A binder for this site on a cobalamin-binding protein had to deal with two kinds of chemistry at once. The mostly helical surface sets aromatic and aliphatic side chains, which favor burial, among acidic and basic ones, which are costly to take out of water without a polar partner.

The target sequence: MVVQSRSLLVKQVLTDLESRFPAVRGYDATKRERTAEDLVHILGFLATALYLDDAEVFTGFLEWTADVLDARGVPVGSLVTGLEILAEQLHDFPRALGFVREGAAGLRGRSGTVVHGTAV

The starting design, a 65-residue minibinder: MTEEELEKEFERLYEEIIEDFNENNDGIVFLSERSKKYLRKIFKKHPDPDLLKKLIIAYLKFKLR

A model of the two together, with the target as the first chain:
């Protein structure tokens, strides 16, 4: 029995996100803490969804998260990238990986905050 | 519980939790209809008031940040 700390996974994802995105690497302490808190919430919903065996618990929260990011002018693509990074950490956990991929796919299907492609 | 009873219980719990949260915070925060629809669907599948409360509070706190 190992109850792996969500804090460890959060630290791993945040470190990887920082390595890939200079903007994240330049975050001050407040922004880093907010990012970590967001990851904790996302992982909490993932864990709840896995416990209930109901991906919608997770994907519903992701849609809400995307709505909040849109309202703040933050590209939803940053959330999708974060989920892709998380998926890389979950290759040995197929149920969790499946839920994360489902969430990312749902977000990719949204019309973004930028009108593009559809007018061309 | 019947689906009708679940709907009534969801609405009751939702309003109670939102009102309590707003009384304890400096605001008039509420969730979008899309979010409420997701939470209603979840409650119908998992009719656990404590789970619903935790989900709603997490949604609201995320919006406040």
């Amino acid at each position: 029995m190992v109850v792996q700390s969500r804090s460890l996974l959060v630290k791993q994802v945040l470190t990887d996100l920082e390595s890939r995105f200079p903007a994240v690497r330049g975050y001050d302490a407040t922004k880093r803490e907010r990012t970590a808190e967001d990851l904790v919430h996302i992982l909490g919903f993932l864990a709840t969804a896995l416990y209930l065996d109901d991906a919608e618990v997770f994907t519903g929260f992701l849609e809400w998260t995307a709505d909040v990011l849109d309202a703040r002018g933050v590209p939803v693509g940053s959330l999708v990238t974060g989920l892709e990074i998380l998926a890389e950490q979950l290759h040995d956990f197929p149920r969790a990986l499946g839920f994360v991929r489902e969430g990312a796919a749902g977000l990719r299907g949204r019309s973004g905050t930028v009108v593009h492609g559809t007018a061309v | 519980m019947t689906e009708e009873e679940l709907e009534k219980e969801f609405e009751r719990l939702y309003e109670e939790i939102i009102e309590d949260f707003n009384e304890n915070n400096d605001g008039i925060v509420f969730l979008s209809e899309r979010s409420k629809k997701y939470l209603r669907k979840i409650f119908k599948k998992h009719p656990d008031p404590d789970l619903l409360k935790k989900l709603i509070i997490a949604y609201l706190k995320f919006k406040l940040r």

Every structure and every binding outcome here came from computational prediction, with nothing measured. Each variant was compared with the reference, meaning the best design up to that point.

The first variant was Lys45Glu + His46Gly + Arg65Lys. On the binder, Lys45 had formed salt bridges with the target's Asp54 and Glu56, while His46 had rested on Leu52 and hydrogen-bonded to Asp54. The terminal Arg65 had paired with target Glu37 and Asp38 and also contacted Arg34 and Arg72. Computed binding fell sharply, and no reliable pose emerged. Placing a carboxylate beside acidic residues was a plausible cause, although the substitutions could not be judged separately.

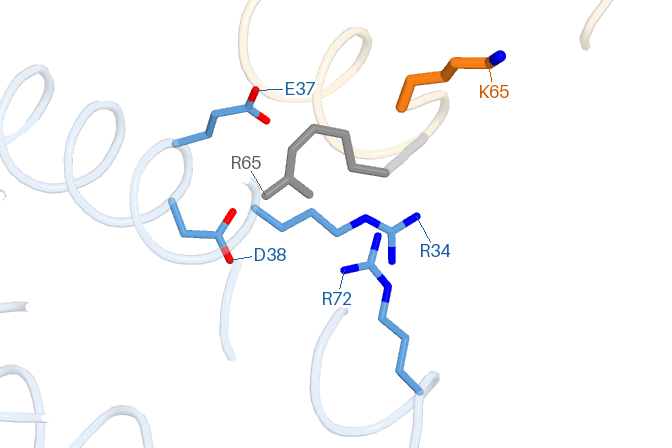
Arg65Lys, overlaid on the earlier design's pose, near target Arg34, Glu37, Asp38 and Arg72, with the old side chain gray, the new one orange and target residues blue. In every panel, a dashed line is a polar contact in that particular model; the discussion ignores those that don't recur across predictions.

Lys63Tyr changed a residue in the binder's third helix that lay against target Trp64 and hydrogen-bonded through its backbone to Arg72. The variant ranked about level with the reference. Tyrosine kept both interactions and also reached target Val68, so the extra nonpolar contact apparently bought little.

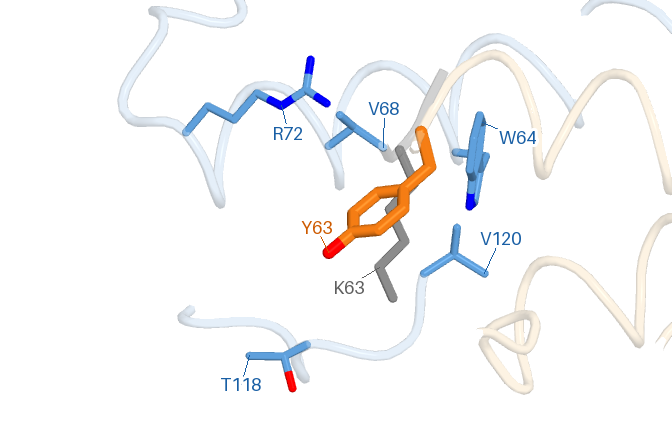
Lys63Tyr with target Trp64, Val68, Arg72, Thr118 and Val120.

Arg65Gln replaced the binder's terminal partner for target Glu37 and Asp38. Predicted binding went down. Glutamine hydrogen-bonded to target Asp38 and His41, but the salt bridges disappeared, as did the backbone bonds from binder positions 63 and 65 to target Arg72. In this setting, the new bonds seemingly did not make up for those losses.

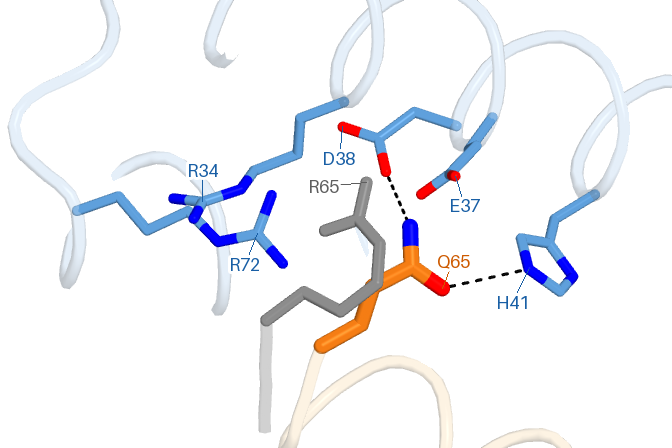
Arg65Gln with target Arg34, Glu37, Asp38, His41 and Arg72.

Arg34Ala shortened the binder's own Arg34, in its second helix, which had bridged to target Glu63 and Asp67 while lying near the like-charged Arg110. This design ranked lower. Alanine made no lasting contact, and binder Tyr59 lost its hydrogen bonds to the target backbone. The arginine's attraction to the acids had probably outweighed any repulsion.

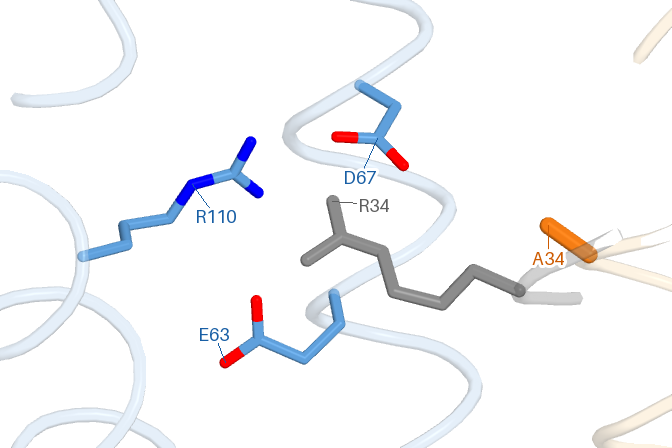
Arg34Ala with target Glu63, Asp67 and Arg110.

Tyr38Trp enlarged a ring on the same binder helix that had covered target Glu56, Gly60 and Glu63. Computed binding hardly moved. Tryptophan lay on Gly60 alone, and both the binder Arg34 bridge to Glu63 and the Tyr59 bonds to the backbone of target Gly60 and Phe61 dropped out. The contacts did not explain why this cost so little.

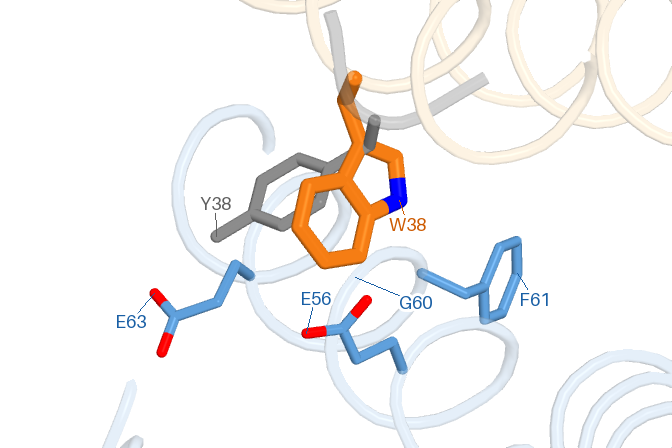
Tyr38Trp with target Glu56, Gly60, Phe61 and Glu63.

In Ser32Asp + His46Leu + Lys63Ile, the binder's loop serine had only grazed target Trp64 and Asp67, the histidine had engaged Leu52 and Asp54, and the lysine had contacted Trp64 and Arg72. The combination ranked far lower and could not be placed on the target with confidence. Leucine cannot reproduce histidine's hydrogen bond, and an aspartate near target Asp67 might be repelled, but neither effect was isolated.

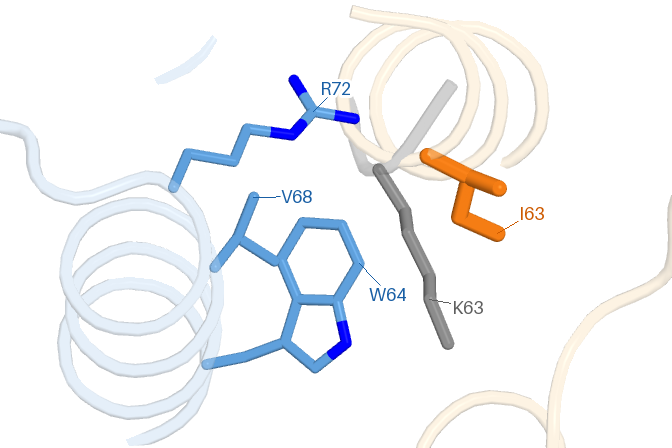
Lys63Ile with target Trp64, Val68 and Arg72.

Arg65Trp put a bulky aromatic where the binder's arginine had met target Arg34, Glu37, Asp38 and Arg72. It was predicted to diminish binding, and the pose became uncertain. An indole ring was probably a poor match for such a charged patch.

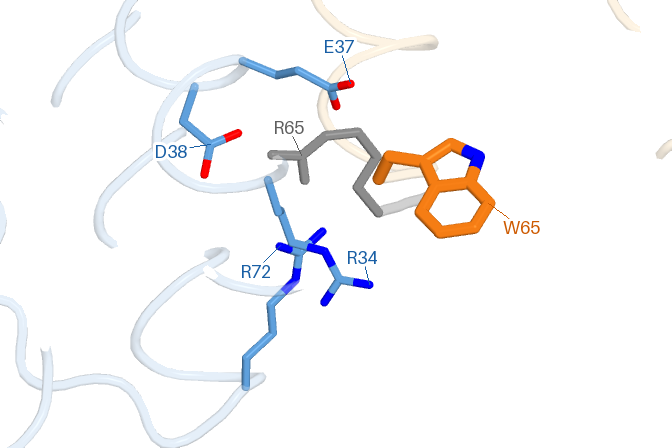
Arg65Trp with target Arg34, Glu37, Asp38 and Arg72.

Tyr59Arg altered a central residue of the binder's third helix. The tyrosine had nestled among target Phe45, Phe61 and Trp64, with hydrogen bonds to the backbone of Gly60 and Phe61 and another from its own backbone to Trp64. Computed binding declined. Arginine kept only the packing against Trp64, suggesting that a flexible, charged chain could not fill this aromatic pocket as a ring did.

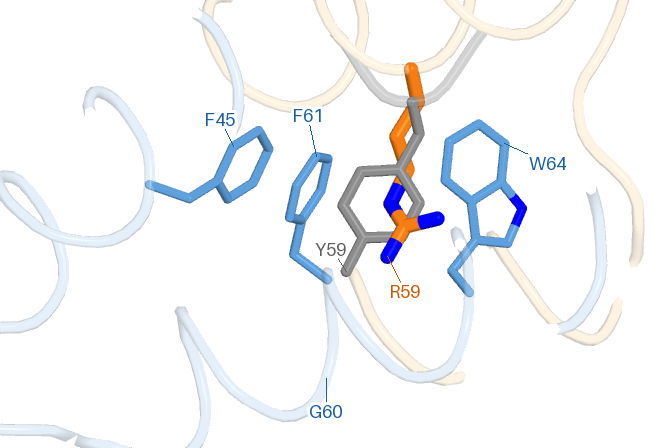
Tyr59Arg with target Phe45, Gly60, Phe61 and Trp64.

Leu31Met exchanged a binder loop residue that leaned on target Trp64. The ranking was essentially unchanged. Methionine only brushed the tryptophan, which implied that this contact contributed little.

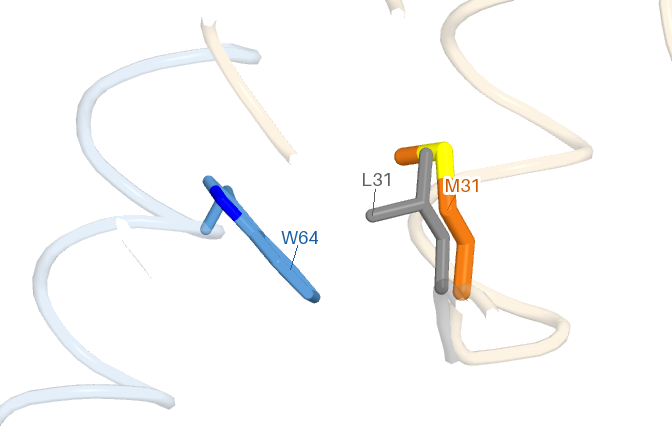
Leu31Met with target Trp64.

Arg34Gln offered a neutral amide in place of the binder arginine that paired with target Glu63 and Asp67. The variant ranked below the reference. Like alanine, glutamine found no stable partner, so polarity alone seemed insufficient without arginine's charge and reach.

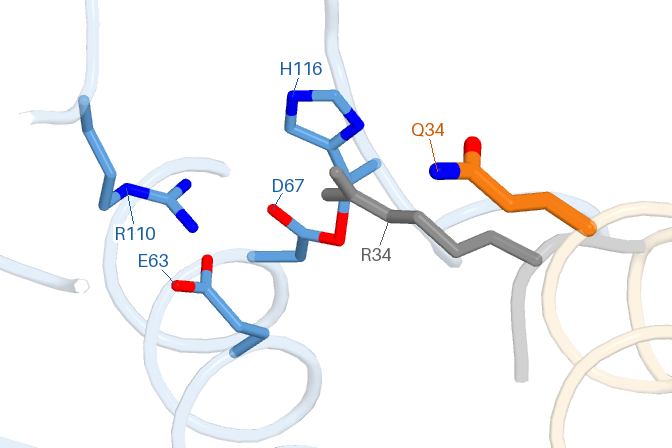
Arg34Gln with target Glu63, Asp67, Arg110 and His116.

Arg34Glu + His46Asn + Leu64Tyr changed that same binder arginine, the histidine beside target Leu52 and Asp54, and a leucine that had scarcely reached target Arg72. Predicted binding dropped steeply, leaving no dependable pose. Reversing the charge opposite target Glu63 and Asp67 was a likely contributor, though the other substitutions may have shared the blame.

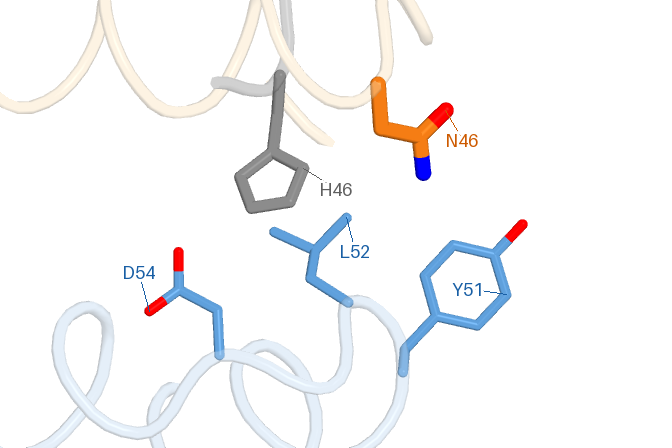
His46Asn with target Tyr51, Leu52 and Asp54.

Tyr38Phe removed just the hydroxyl from the binder ring lying over target Glu56, Gly60 and Glu63. The variant ranked higher and became the reference. Phenylalanine stayed on Glu56 and Gly60, while the binder's Arg34 bridge to Glu63 and Tyr59 bonds to the target backbone vanished, as they had with tryptophan. The contacts gave no clear reason for the gain. Perhaps a compact ring with no polar group to desolvate best suited the flat surface over the glycine.

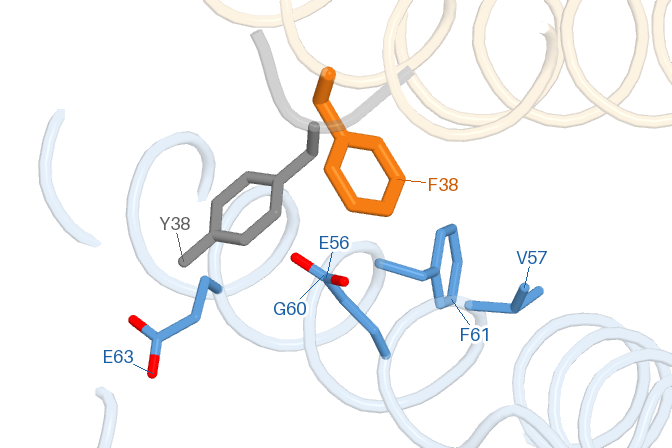
Tyr38Phe with target Glu56, Val57, Gly60, Phe61 and Glu63.

Lys45Asn, made on this Phe38 design, replaced the binder lysine that bridged target Asp54 and Glu56. Computed binding went down by a wide margin. Asparagine made only glancing contact with Asp54, and binder Lys41 no longer lay against Glu56. This single substitution suggested that the acidic pair needed a long, positive side chain, consistent with the earlier variant containing Lys45Glu.

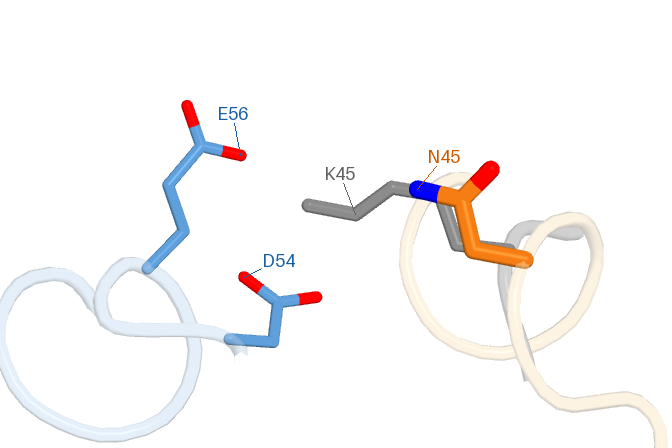
Lys45Asn with target Asp54 and Glu56.

Ala58Gly deleted a methyl group in the binder's third helix that had pressed on target Phe45. It was predicted to boost binding and was carried forward. Glycine only skimmed target His41, Phe45 and Phe61, but the binder regained its Arg34 bridge to Glu63 and its Tyr59 bonds to the target backbone. Glycine usually destabilizes a helix, but here the freed space may have let the helix seat better.

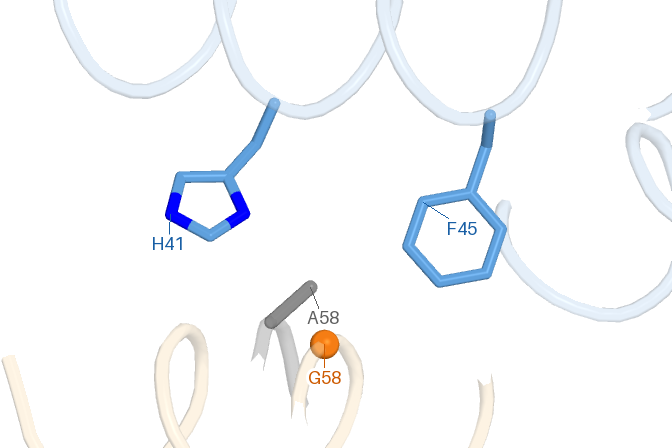
Ala58Gly with target His41 and Phe45.

Leu55Phe enlarged another binder residue resting on target Phe45, one turn earlier in that helix. It ranked lower than the new reference. The ring touched more of the target, adding Thr48 and Val57, yet the binder's Tyr59 lost hydrogen bonds to Gly60 and Trp64, and its Arg34 lost the Glu63 bridge. The extra bulk may have nudged the helix out of position.

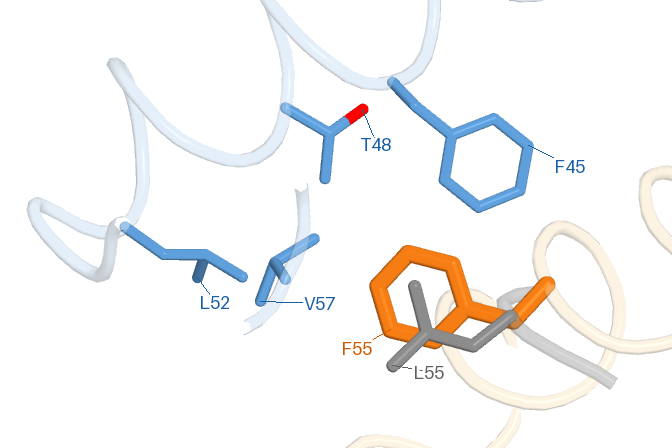
Leu55Phe with target Phe45, Thr48, Leu52 and Val57.

Tyr59Leu put an aliphatic side chain in place of the binder ring held among target Phe45, Phe61 and Trp64. A large fall in computed binding followed. Leucine still touched those aromatics, but the hydrogen bonds at this position were gone and contacts shifted along the binder's second helix. Since the earlier Phe38 design had done well without Tyr59's bonds to Gly60 and Phe61, the ring's size and shape probably mattered too.

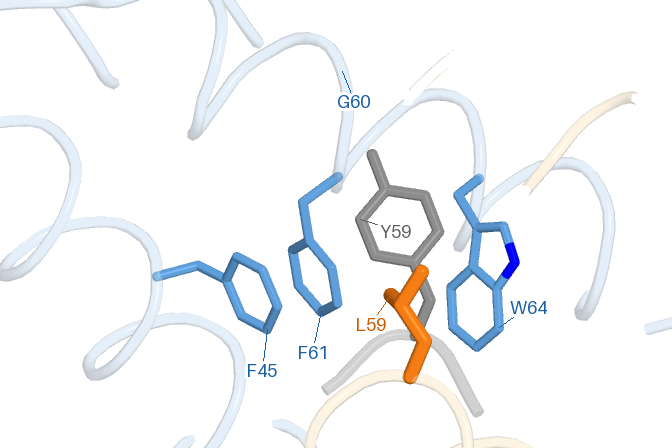
Tyr59Leu with target Phe45, Gly60, Phe61 and Trp64.

Ile56Val + Lys61Glu + Arg65Asn reworked the binder's C-terminal end. Ile56 had made no persistent target contact, Lys61 had just reached target His41, and Arg65 had been bridging to Glu37 and Asp38, with a backbone bond to Arg72. The variant ranked higher, and all three substitutions entered the reference.

Binder Val56 stayed off the interface, Glu61 lay against target His41 and hydrogen-bonded to it, and Asn65 bonded to target Asp38 and the backbone of target Arg34. Elsewhere, binder Ser32 met target Ala119 and Val120, and Ser35 bonded to Trp64, while the Leu31 contact and the binder Arg34 bridge to Glu63 were lost. No one substitution could take the credit, but a positive charge at position 65 was evidently dispensable in this combination.

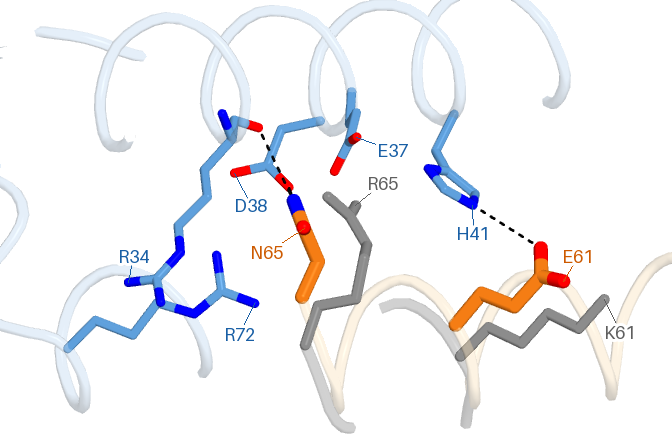
Arg65Asn and Lys61Glu with target Arg34, Glu37, Asp38, His41 and Arg72.

Glu61Ile swapped the binder's newly acquired partner for target His41 for a branched hydrocarbon. Predicted binding weakened. Isoleucine still lay against the histidine but could not hydrogen-bond to it, and the new contacts of binder Ser32 and Ser35 disappeared. Glutamate's polar interaction therefore seemed to help hold this arrangement.

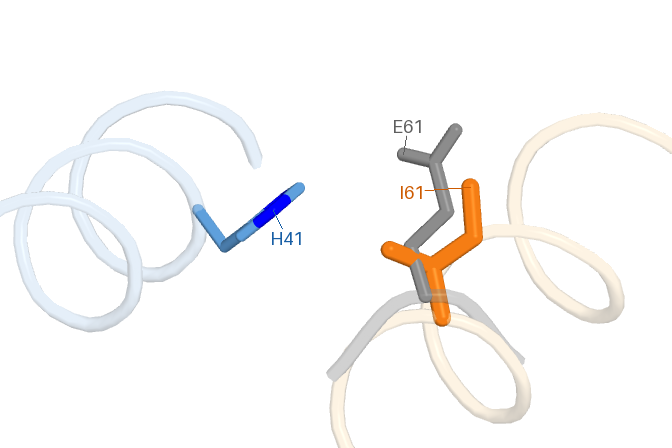
Glu61Ile with target His41.

The best design overall carried Tyr38Phe + Ile56Val + Ala58Gly + Lys61Glu + Arg65Asn. It ranked far above the starting design, and its interface was predicted with confidence.

Its sequence: MTEEELEKEFERLYEEIIEDFNENNDGIVFLSERSKKFLRKIFKKHPDPDLLKKLVIGYLEFKLN

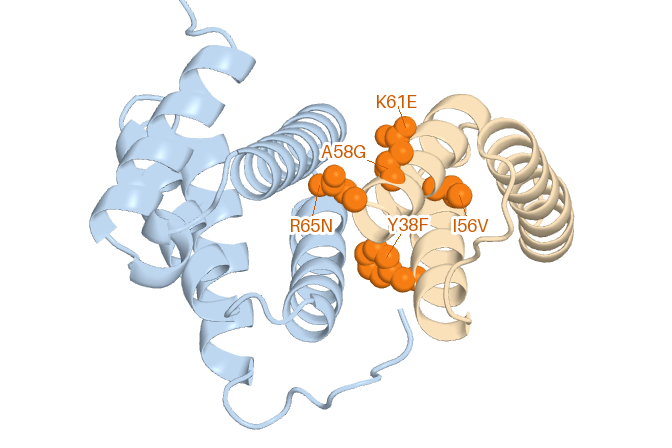
The whole final complex, with the target pale blue, the binder pale orange and the side chains that differ from the start as orange spheres.

For this target, the predictions favored an aromatic core with well-matched polar edges. The core was binder Tyr59 among target Phe45, Phe61 and Trp64, flanked by Phe62, which made broad contact but was never varied. Around it they preferred phenylalanine at binder position 38 over target Gly60, and modest bulk facing target Phe45, with leucine at 55 and glycine at 58.

At the edges, they favored binder Lys45 for the target's Asp54 and Glu56, and a hydrogen-bonding residue such as Glu61 for target His41. Binder position 65 did best with arginine or, alongside Val56 and Glu61, asparagine. Arginine beat the neutral replacements at binder position 34, although it had no steady contact in the final model. Binder His46 looked worth keeping, but it was only ever changed together with other residues, while positions 31 and 63 each tolerated a swap. The predictions argued against removing the ring at 59, crowding target Phe45, putting tryptophan at 65, and setting neutral or acidic side chains opposite the target's Asp54 and Glu56 in place of Lys45.